Client: My target is cytokinin riboside 5'-monophosphate phosphoribohydrolase from Legionella jordanis: MRSVAVFLSCQEIKNPVYLSAAEELGRCMAAKNIQLIYGGSSLGLMGNLARALLEKNGKVIGILTHHLREKELEQDGLSQLIFVDDIAQRLRCMRELADAFIAFPGGLGTMEELFNAWNEIRLGLCNKKLGLLNINGYYTPFLEFIAHMHEHGFVSLENKEKLIVAQQVETLLDLIF

The starting design is a 63-residue minibinder: DDDDDEVLRKLERFLRRLAEDDARRTGSKESRKTFNVEVPFFPGMSARLVLRRNRLFISLRRR

Backbone model:
């Protein structure tokens, strides 16, 4: 069974565009028999995504640290819940378990996860697909800045192209599998 | 089953990579740290994988 680690926020995001996209991602992953690997929280977008899969009997693995457990409130009904020692180990464990990665619209933590996975792919330490879900153009300014980095010689075209971008959930899932 | 075995293999690899990275960071041939992960196995039970000095120990525990 194939698995995807999804990088996304546990903050309460009330904008229906992102809520609908998280639920759609969960439904699509369940329909395609794709296992979710994520940060394990019941809160915010993390919770909405996980519950959308669980409602469709999808398989969900949550990875938490002991420190963050009390702040993120564990999601009930997960297929597995894995505890690791710290945030760096959590990210590493997610990358080890997953067959591919998707960054969902998010903030600083999501960007940290994205760049860690992207850099490992750049360095040849990981040969897995990395997707970016550009819902409603959320990441368009970021992609413009990446193109700017490339223009100024700081990011090679080869490495820039390792990031697979789509604006639609099902399109991105098809591209990374 | 086969999915559980695959997860356990990946977790063992994860722990060994943590030890390798720590050894490289400290300039040592092997890590002196203990690395562990806990995985719920059944209701009321968990499996604990502990890697220390390149030895892997697996135990089942009541929660």

How does it sit on the target?

Consultant: The predictions give it no dependable position. All structures and binding effects here are computed, and none is an experimental measurement.

Client: What does Glu38→Asp + Phe41→Lys do in the binder's first strand?

Consultant: It ranks higher and becomes the parent, the design that further mutations build on. Asp38 now lies against target His66 and Phe83, forms a salt bridge with Arg69, and shares a backbone hydrogen bond with Phe83, as paired strands do. Lys41 only grazes target Ser79. Since the mutations arrive together, neither can take the credit alone.

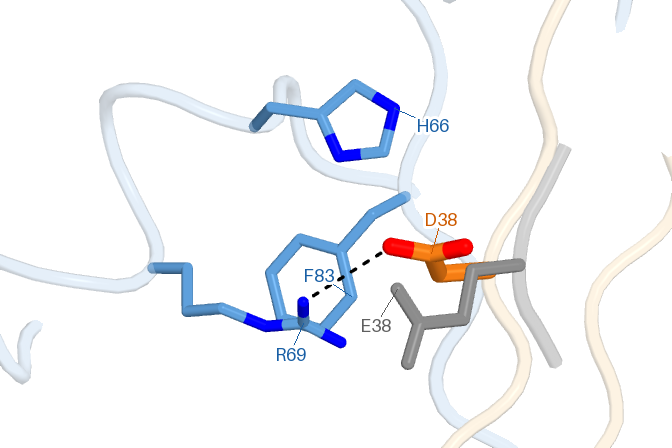
Glu38→Asp near target His66, Arg69 and Phe83, with the old side chain gray, the new one orange and target residues blue. Throughout, dashed lines are the polar contacts of just the one model drawn; the discussion ignores those that don't recur across predictions.

Client: And Lys10→Asn, in the first helix?

Consultant: It scores far below the parent. Lys10 rests against target Leu97 and hydrogen-bonds to its backbone. Asparagine is probably too short to do both, and the binder loses its defined position.

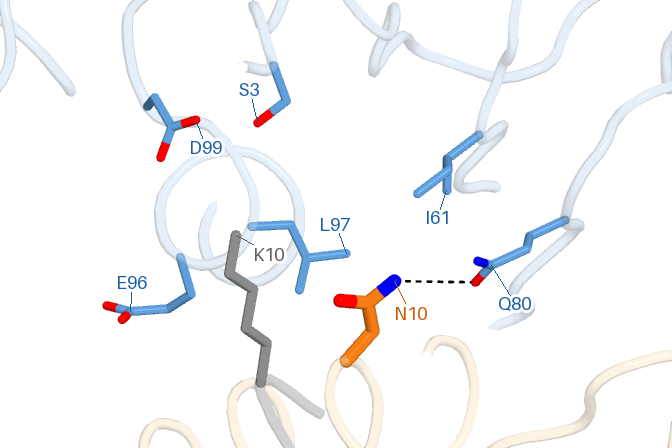
Lys10→Asn near target Glu96, Leu97 and Asp99.

Client: What about Phe14→Ile, one turn along?

Consultant: That is predicted to impair binding severely. The Phe14 ring nestles among target Val84, Gln89, Arg92, Cys93 and Glu96. Isoleucine is also hydrophobic but yields no reliable placement, suggesting that this site needs a particular size and shape.

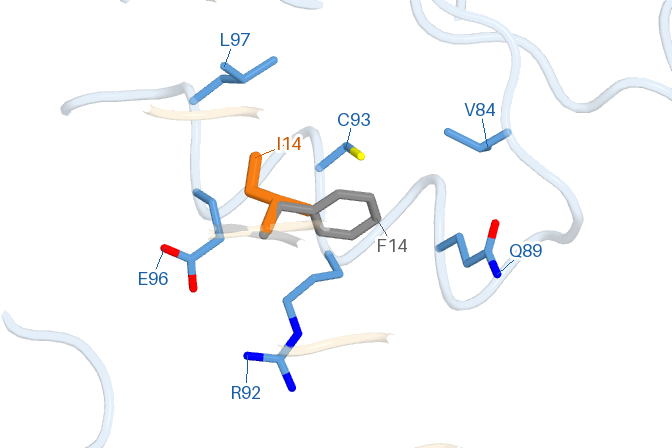
Phe14→Ile among target Val84, Gln89, Arg92, Cys93 and Glu96.

Client: How does Phe14→Ala + Asp38→Trp fare?

Consultant: It ranks far lower, with no settled binding mode. Alanine removes the helix's ring, while tryptophan puts bulk where Asp38 pairs with target Arg69. Either could be responsible.

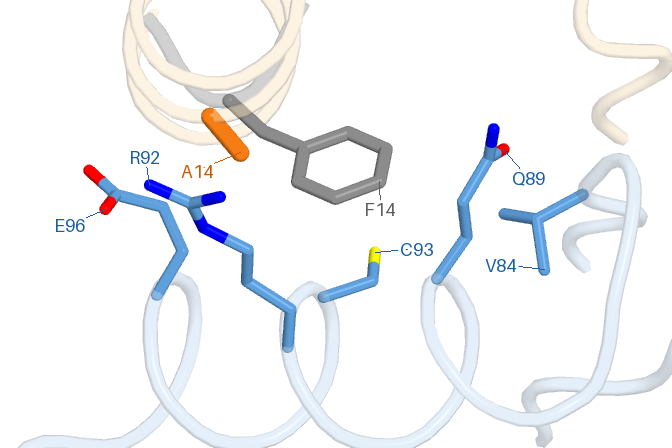
Phe14→Ala overlaid on the parent's pose, near target Val84, Arg92 and Cys93.

Client: And Asp38→Tyr by itself?

Consultant: It is computed to be unfavorable, and the docking becomes uncertain. Tyrosine cannot keep the salt bridge to target Arg69, and its ring may crowd His66 and Phe83.

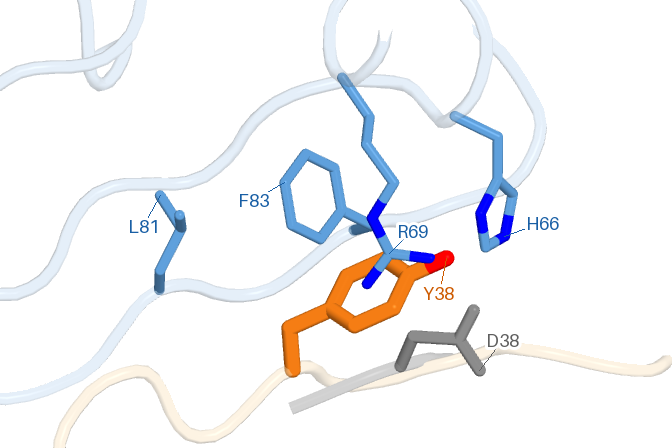
Asp38→Tyr overlaid on the parent's pose, near target His66, Arg69 and Phe83.

Client: What happens with Lys10→Ser + Arg17→Lys in the helix?

Consultant: The pair is predicted to diminish binding greatly, leaving no clear pose. Serine probably cannot reach target Leu97, and lysine, although still positive, may not reproduce Arg17's salt bridge with target Glu96. Their separate costs are unknown.

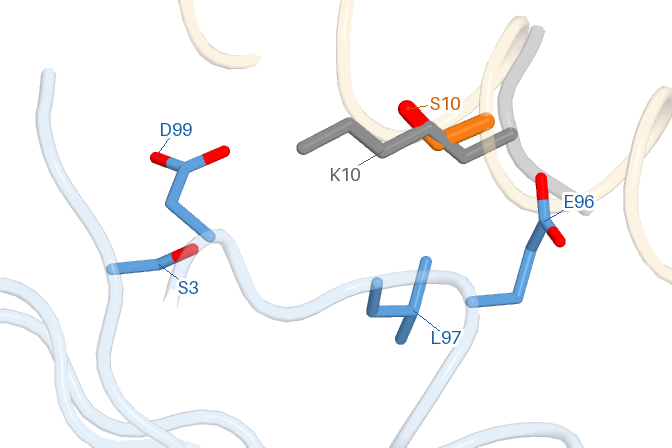
Lys10→Ser overlaid on the parent's pose, near target Glu96, Leu97 and Asp99.

Client: What about Phe14→Tyr?

Consultant: It scores far below the parent, and the binder is no longer placed reliably. Tyrosine adds only a hydroxyl, so the site around target Val84 and Cys93 may lack room or a hydrogen-bond partner for it.

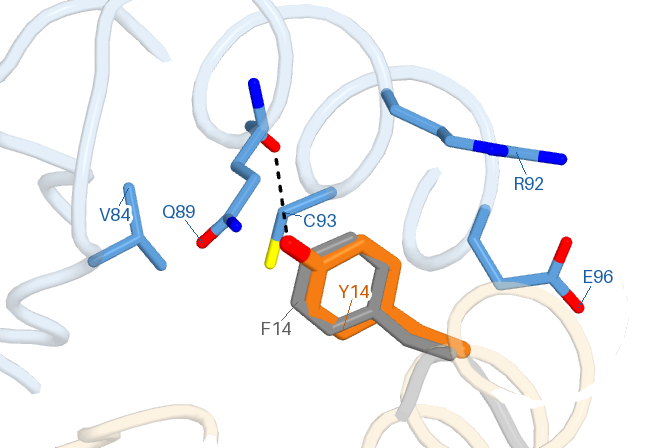
Phe14→Tyr among target Val84, Gln89, Arg92, Cys93 and Glu96.

Client: And Phe42→Leu, on the strand?

Consultant: It ranks about level, so the parent stays. Either side chain merely brushes target Gln80, which suggests the ring contributes little. Binder Pro40 gains contact with target Leu81, to no evident benefit.

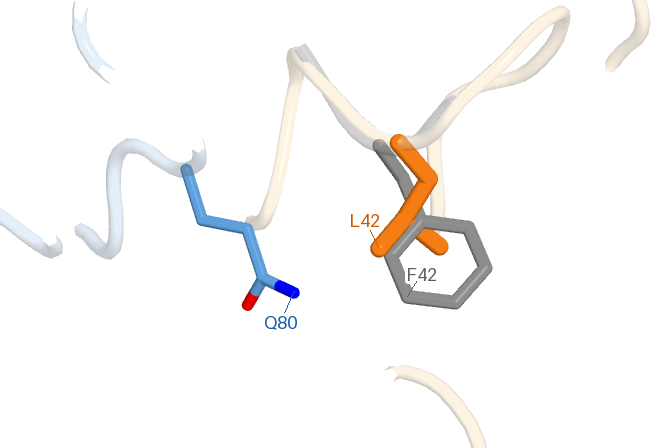
Phe42→Leu beside target Gln80.

Client: How about Asn36→Pro + Val37→Ala + Arg63→His?

Consultant: That design ranks lower and has no dependable pose. In the parent, Asn36 makes a backbone hydrogen bond to target Asp85, Val37 skims target Ile82, Phe83 and Val84, and Arg63, in a loop, has no lasting contact. A disturbed strand is plausible, but no single mutation can be blamed.

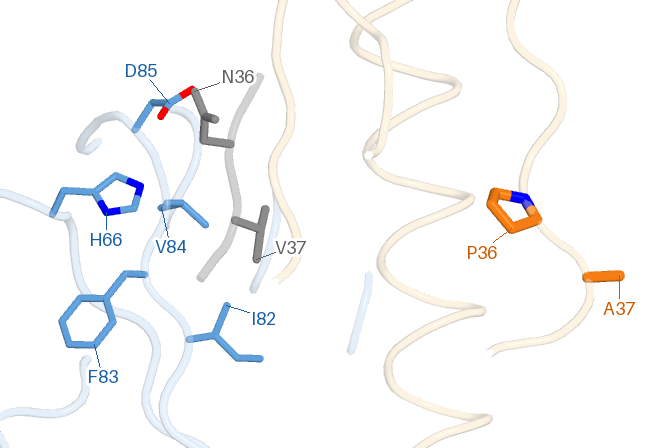
Asn36→Pro + Val37→Ala overlaid on the parent's pose, near target Ile82, Phe83, Val84 and Asp85.

Client: What of Arg13→Tyr + Phe14→His + Asp21→Gln?

Consultant: It is computed to be strongly unfavorable. The parent's helix forms salt bridges from Arg13 to target Glu96 and from Asp21 to target Arg92. This design removes both binder charges and makes the ring between them more polar, which together may explain why its placement becomes uncertain.

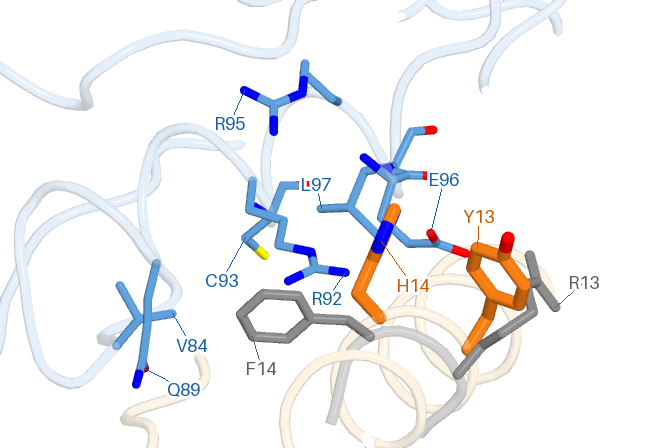
Arg13→Tyr + Phe14→His overlaid on the parent's pose, near target Arg92, Cys93 and Glu96.

Client: And Pro40→Arg, on the strand?

Consultant: It is predicted to boost binding greatly and becomes the parent. Like proline, Arg40 lies against target Phe83, but it adds a backbone hydrogen bond with Leu81 and a salt bridge with Glu74. Proline has no backbone NH to donate, so replacing it probably lets the strands pair further.

Binder Phe42 also gains a backbone hydrogen bond with target Ser79, Lys41 meets target Gln80, and Leu11 meets target Leu97. In exchange, Asn36 loses its bond to target Asp85, and Asp38 its salt bridge to target Arg69.

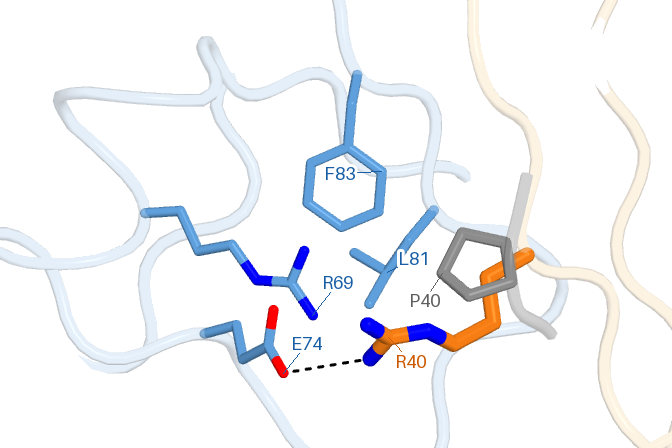
Pro40→Arg near target Arg69, Glu74, Leu81 and Phe83.

Client: What does Phe14→Tyr do on this parent?

Consultant: It scores below it. The binder stays docked this time, but the ring loses target Gln89, Arg13 loses its packing against target Glu96, and Phe42's backbone bond to target Ser79 disappears. The hydroxyl again seems to fit poorly.

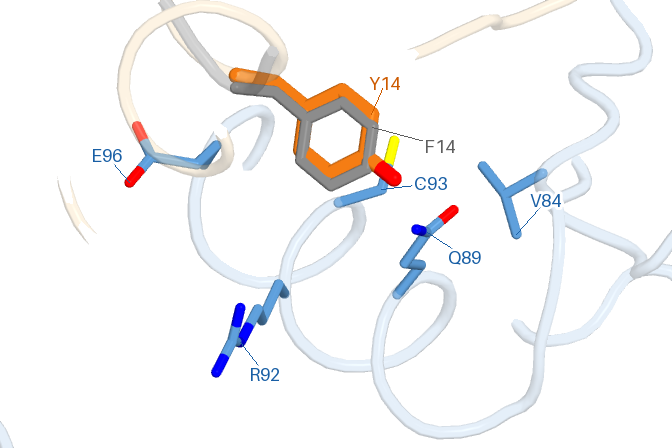
Phe14→Tyr near target Val84, Gln89, Arg92, Cys93 and Glu96.

Client: And Asp2→Pro, at the start of the helix?

Consultant: It is computed to be neutral and is not kept. Neither residue has a lasting contact with the target.

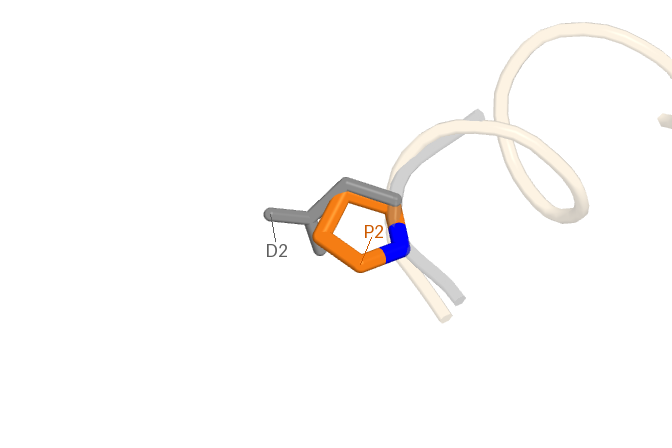
Asp2→Pro, with no target residue close enough to draw.

Client: What about Arg40→Ile?

Consultant: It ranks about the same, so Arg40 stays. Isoleucine gives up the salt bridge to target Glu74 but keeps the backbone bond to Leu81 and the contact with Phe83. This suggests that the earlier gain comes mainly from removing proline, with little owed to arginine's charge.

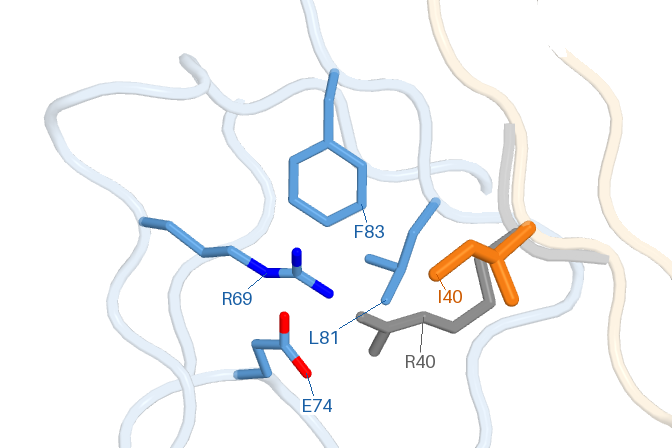
Arg40→Ile near target Arg69, Glu74, Leu81 and Phe83.

Client: How does Asn36→Pro + Lys41→Leu + Phe42→Arg fare?

Consultant: It is predicted to improve binding and becomes the parent. The contacts do not explain why. Pro36 grazes target Asp85 much as asparagine does, Leu41 touches target Gln80 more lightly than lysine, and Arg42 lacks Phe42's backbone bond to target Ser79 and its contact with Leu81. Binder Lys10 also loses a salt bridge to target Asp99, and Leu11 its contact with target Leu97. None of the three mutations can be credited alone.

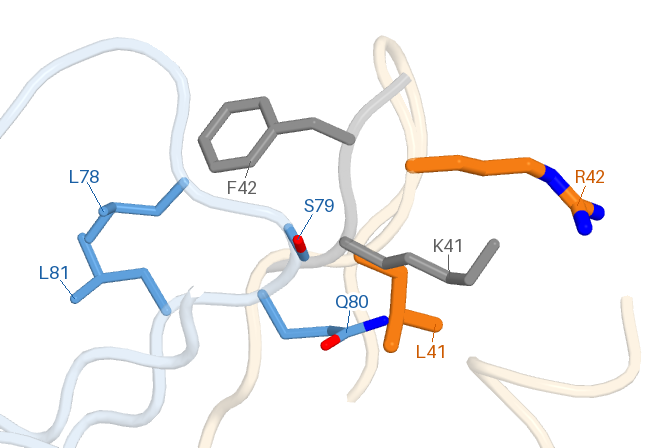
Lys41→Leu + Phe42→Arg near target Leu78, Ser79, Gln80 and Leu81.

Client: And Asp2→Pro on this parent?

Consultant: It scores about level again and is left out. The position still makes no steady contact with the target.

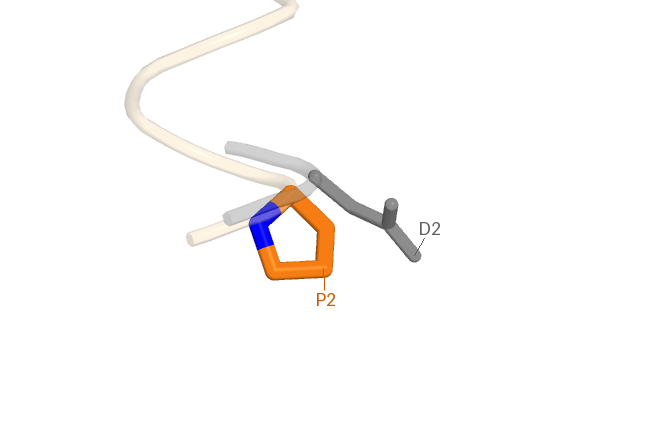
Asp2→Pro, with no target residue within drawing distance.

Client: What about Asp4→Asn, in the same helix?

Consultant: Predicted binding is essentially unchanged, and the parent stays. Both side chains hydrogen-bond to target Gln80, so the charge seems dispensable. Binder Arg42 settles against target Ser79 without evident gain.

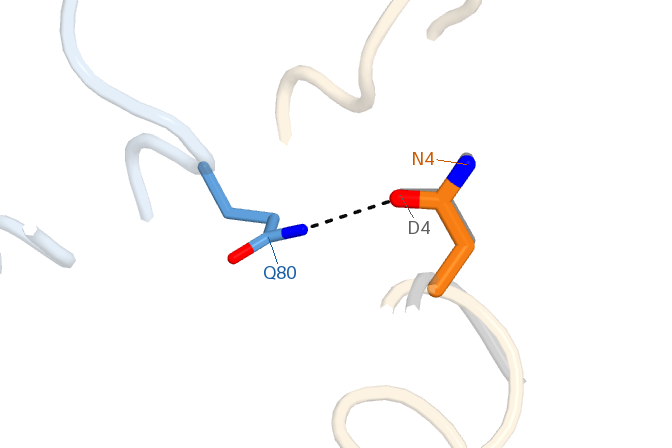
Asp4→Asn beside target Gln80.

Client: Which design is best overall?

Consultant: The one carrying Asn36→Pro + Glu38→Asp + Pro40→Arg + Phe41→Leu + Phe42→Arg ranks far above the start and has a confidently predicted interface: DDDDDEVLRKLERFLRRLAEDDARRTGSKESRKTFPVDVRLRPGMSARLVLRRNRLFISLRRR

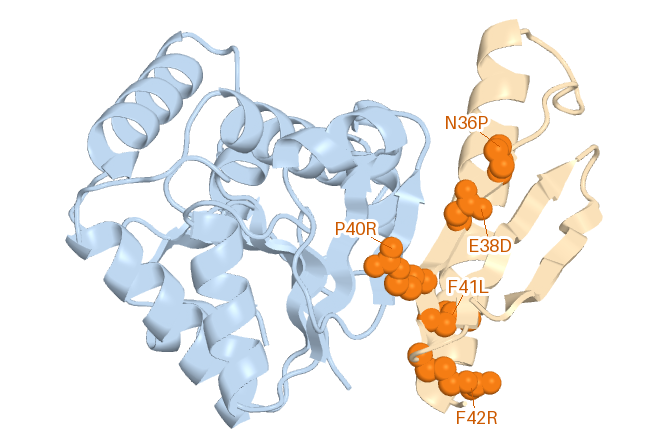
The final complex, with the target pale blue, the binder pale orange and side chains that differ from the start as orange spheres.

Client: So what does this target want from a binder?

Consultant: The predictions favor a helix and a strand working together. On the helix, they favor phenylalanine at binder position 14, against target Val84 and the helix bearing Cys93, and a long lysine at 10 reaching target Leu97. Complementary charges lie alongside, with Arg17 facing target Glu96 and Asp21 facing target Arg92, though neither is changed in isolation.

On the strand, they favor backbone pairing with target Leu81 and Phe83. Position 38 suits a small aspartate that hydrogen-bonds to target His66, while position 40 appears to need a free backbone NH, with arginine and isoleucine serving about equally. Positions 2, 4 and 42 tolerate the substitutions tried. The predictions disfavor proline at 40, bulky aromatics at 38, short side chains at 10, and even close substitutes for Phe14.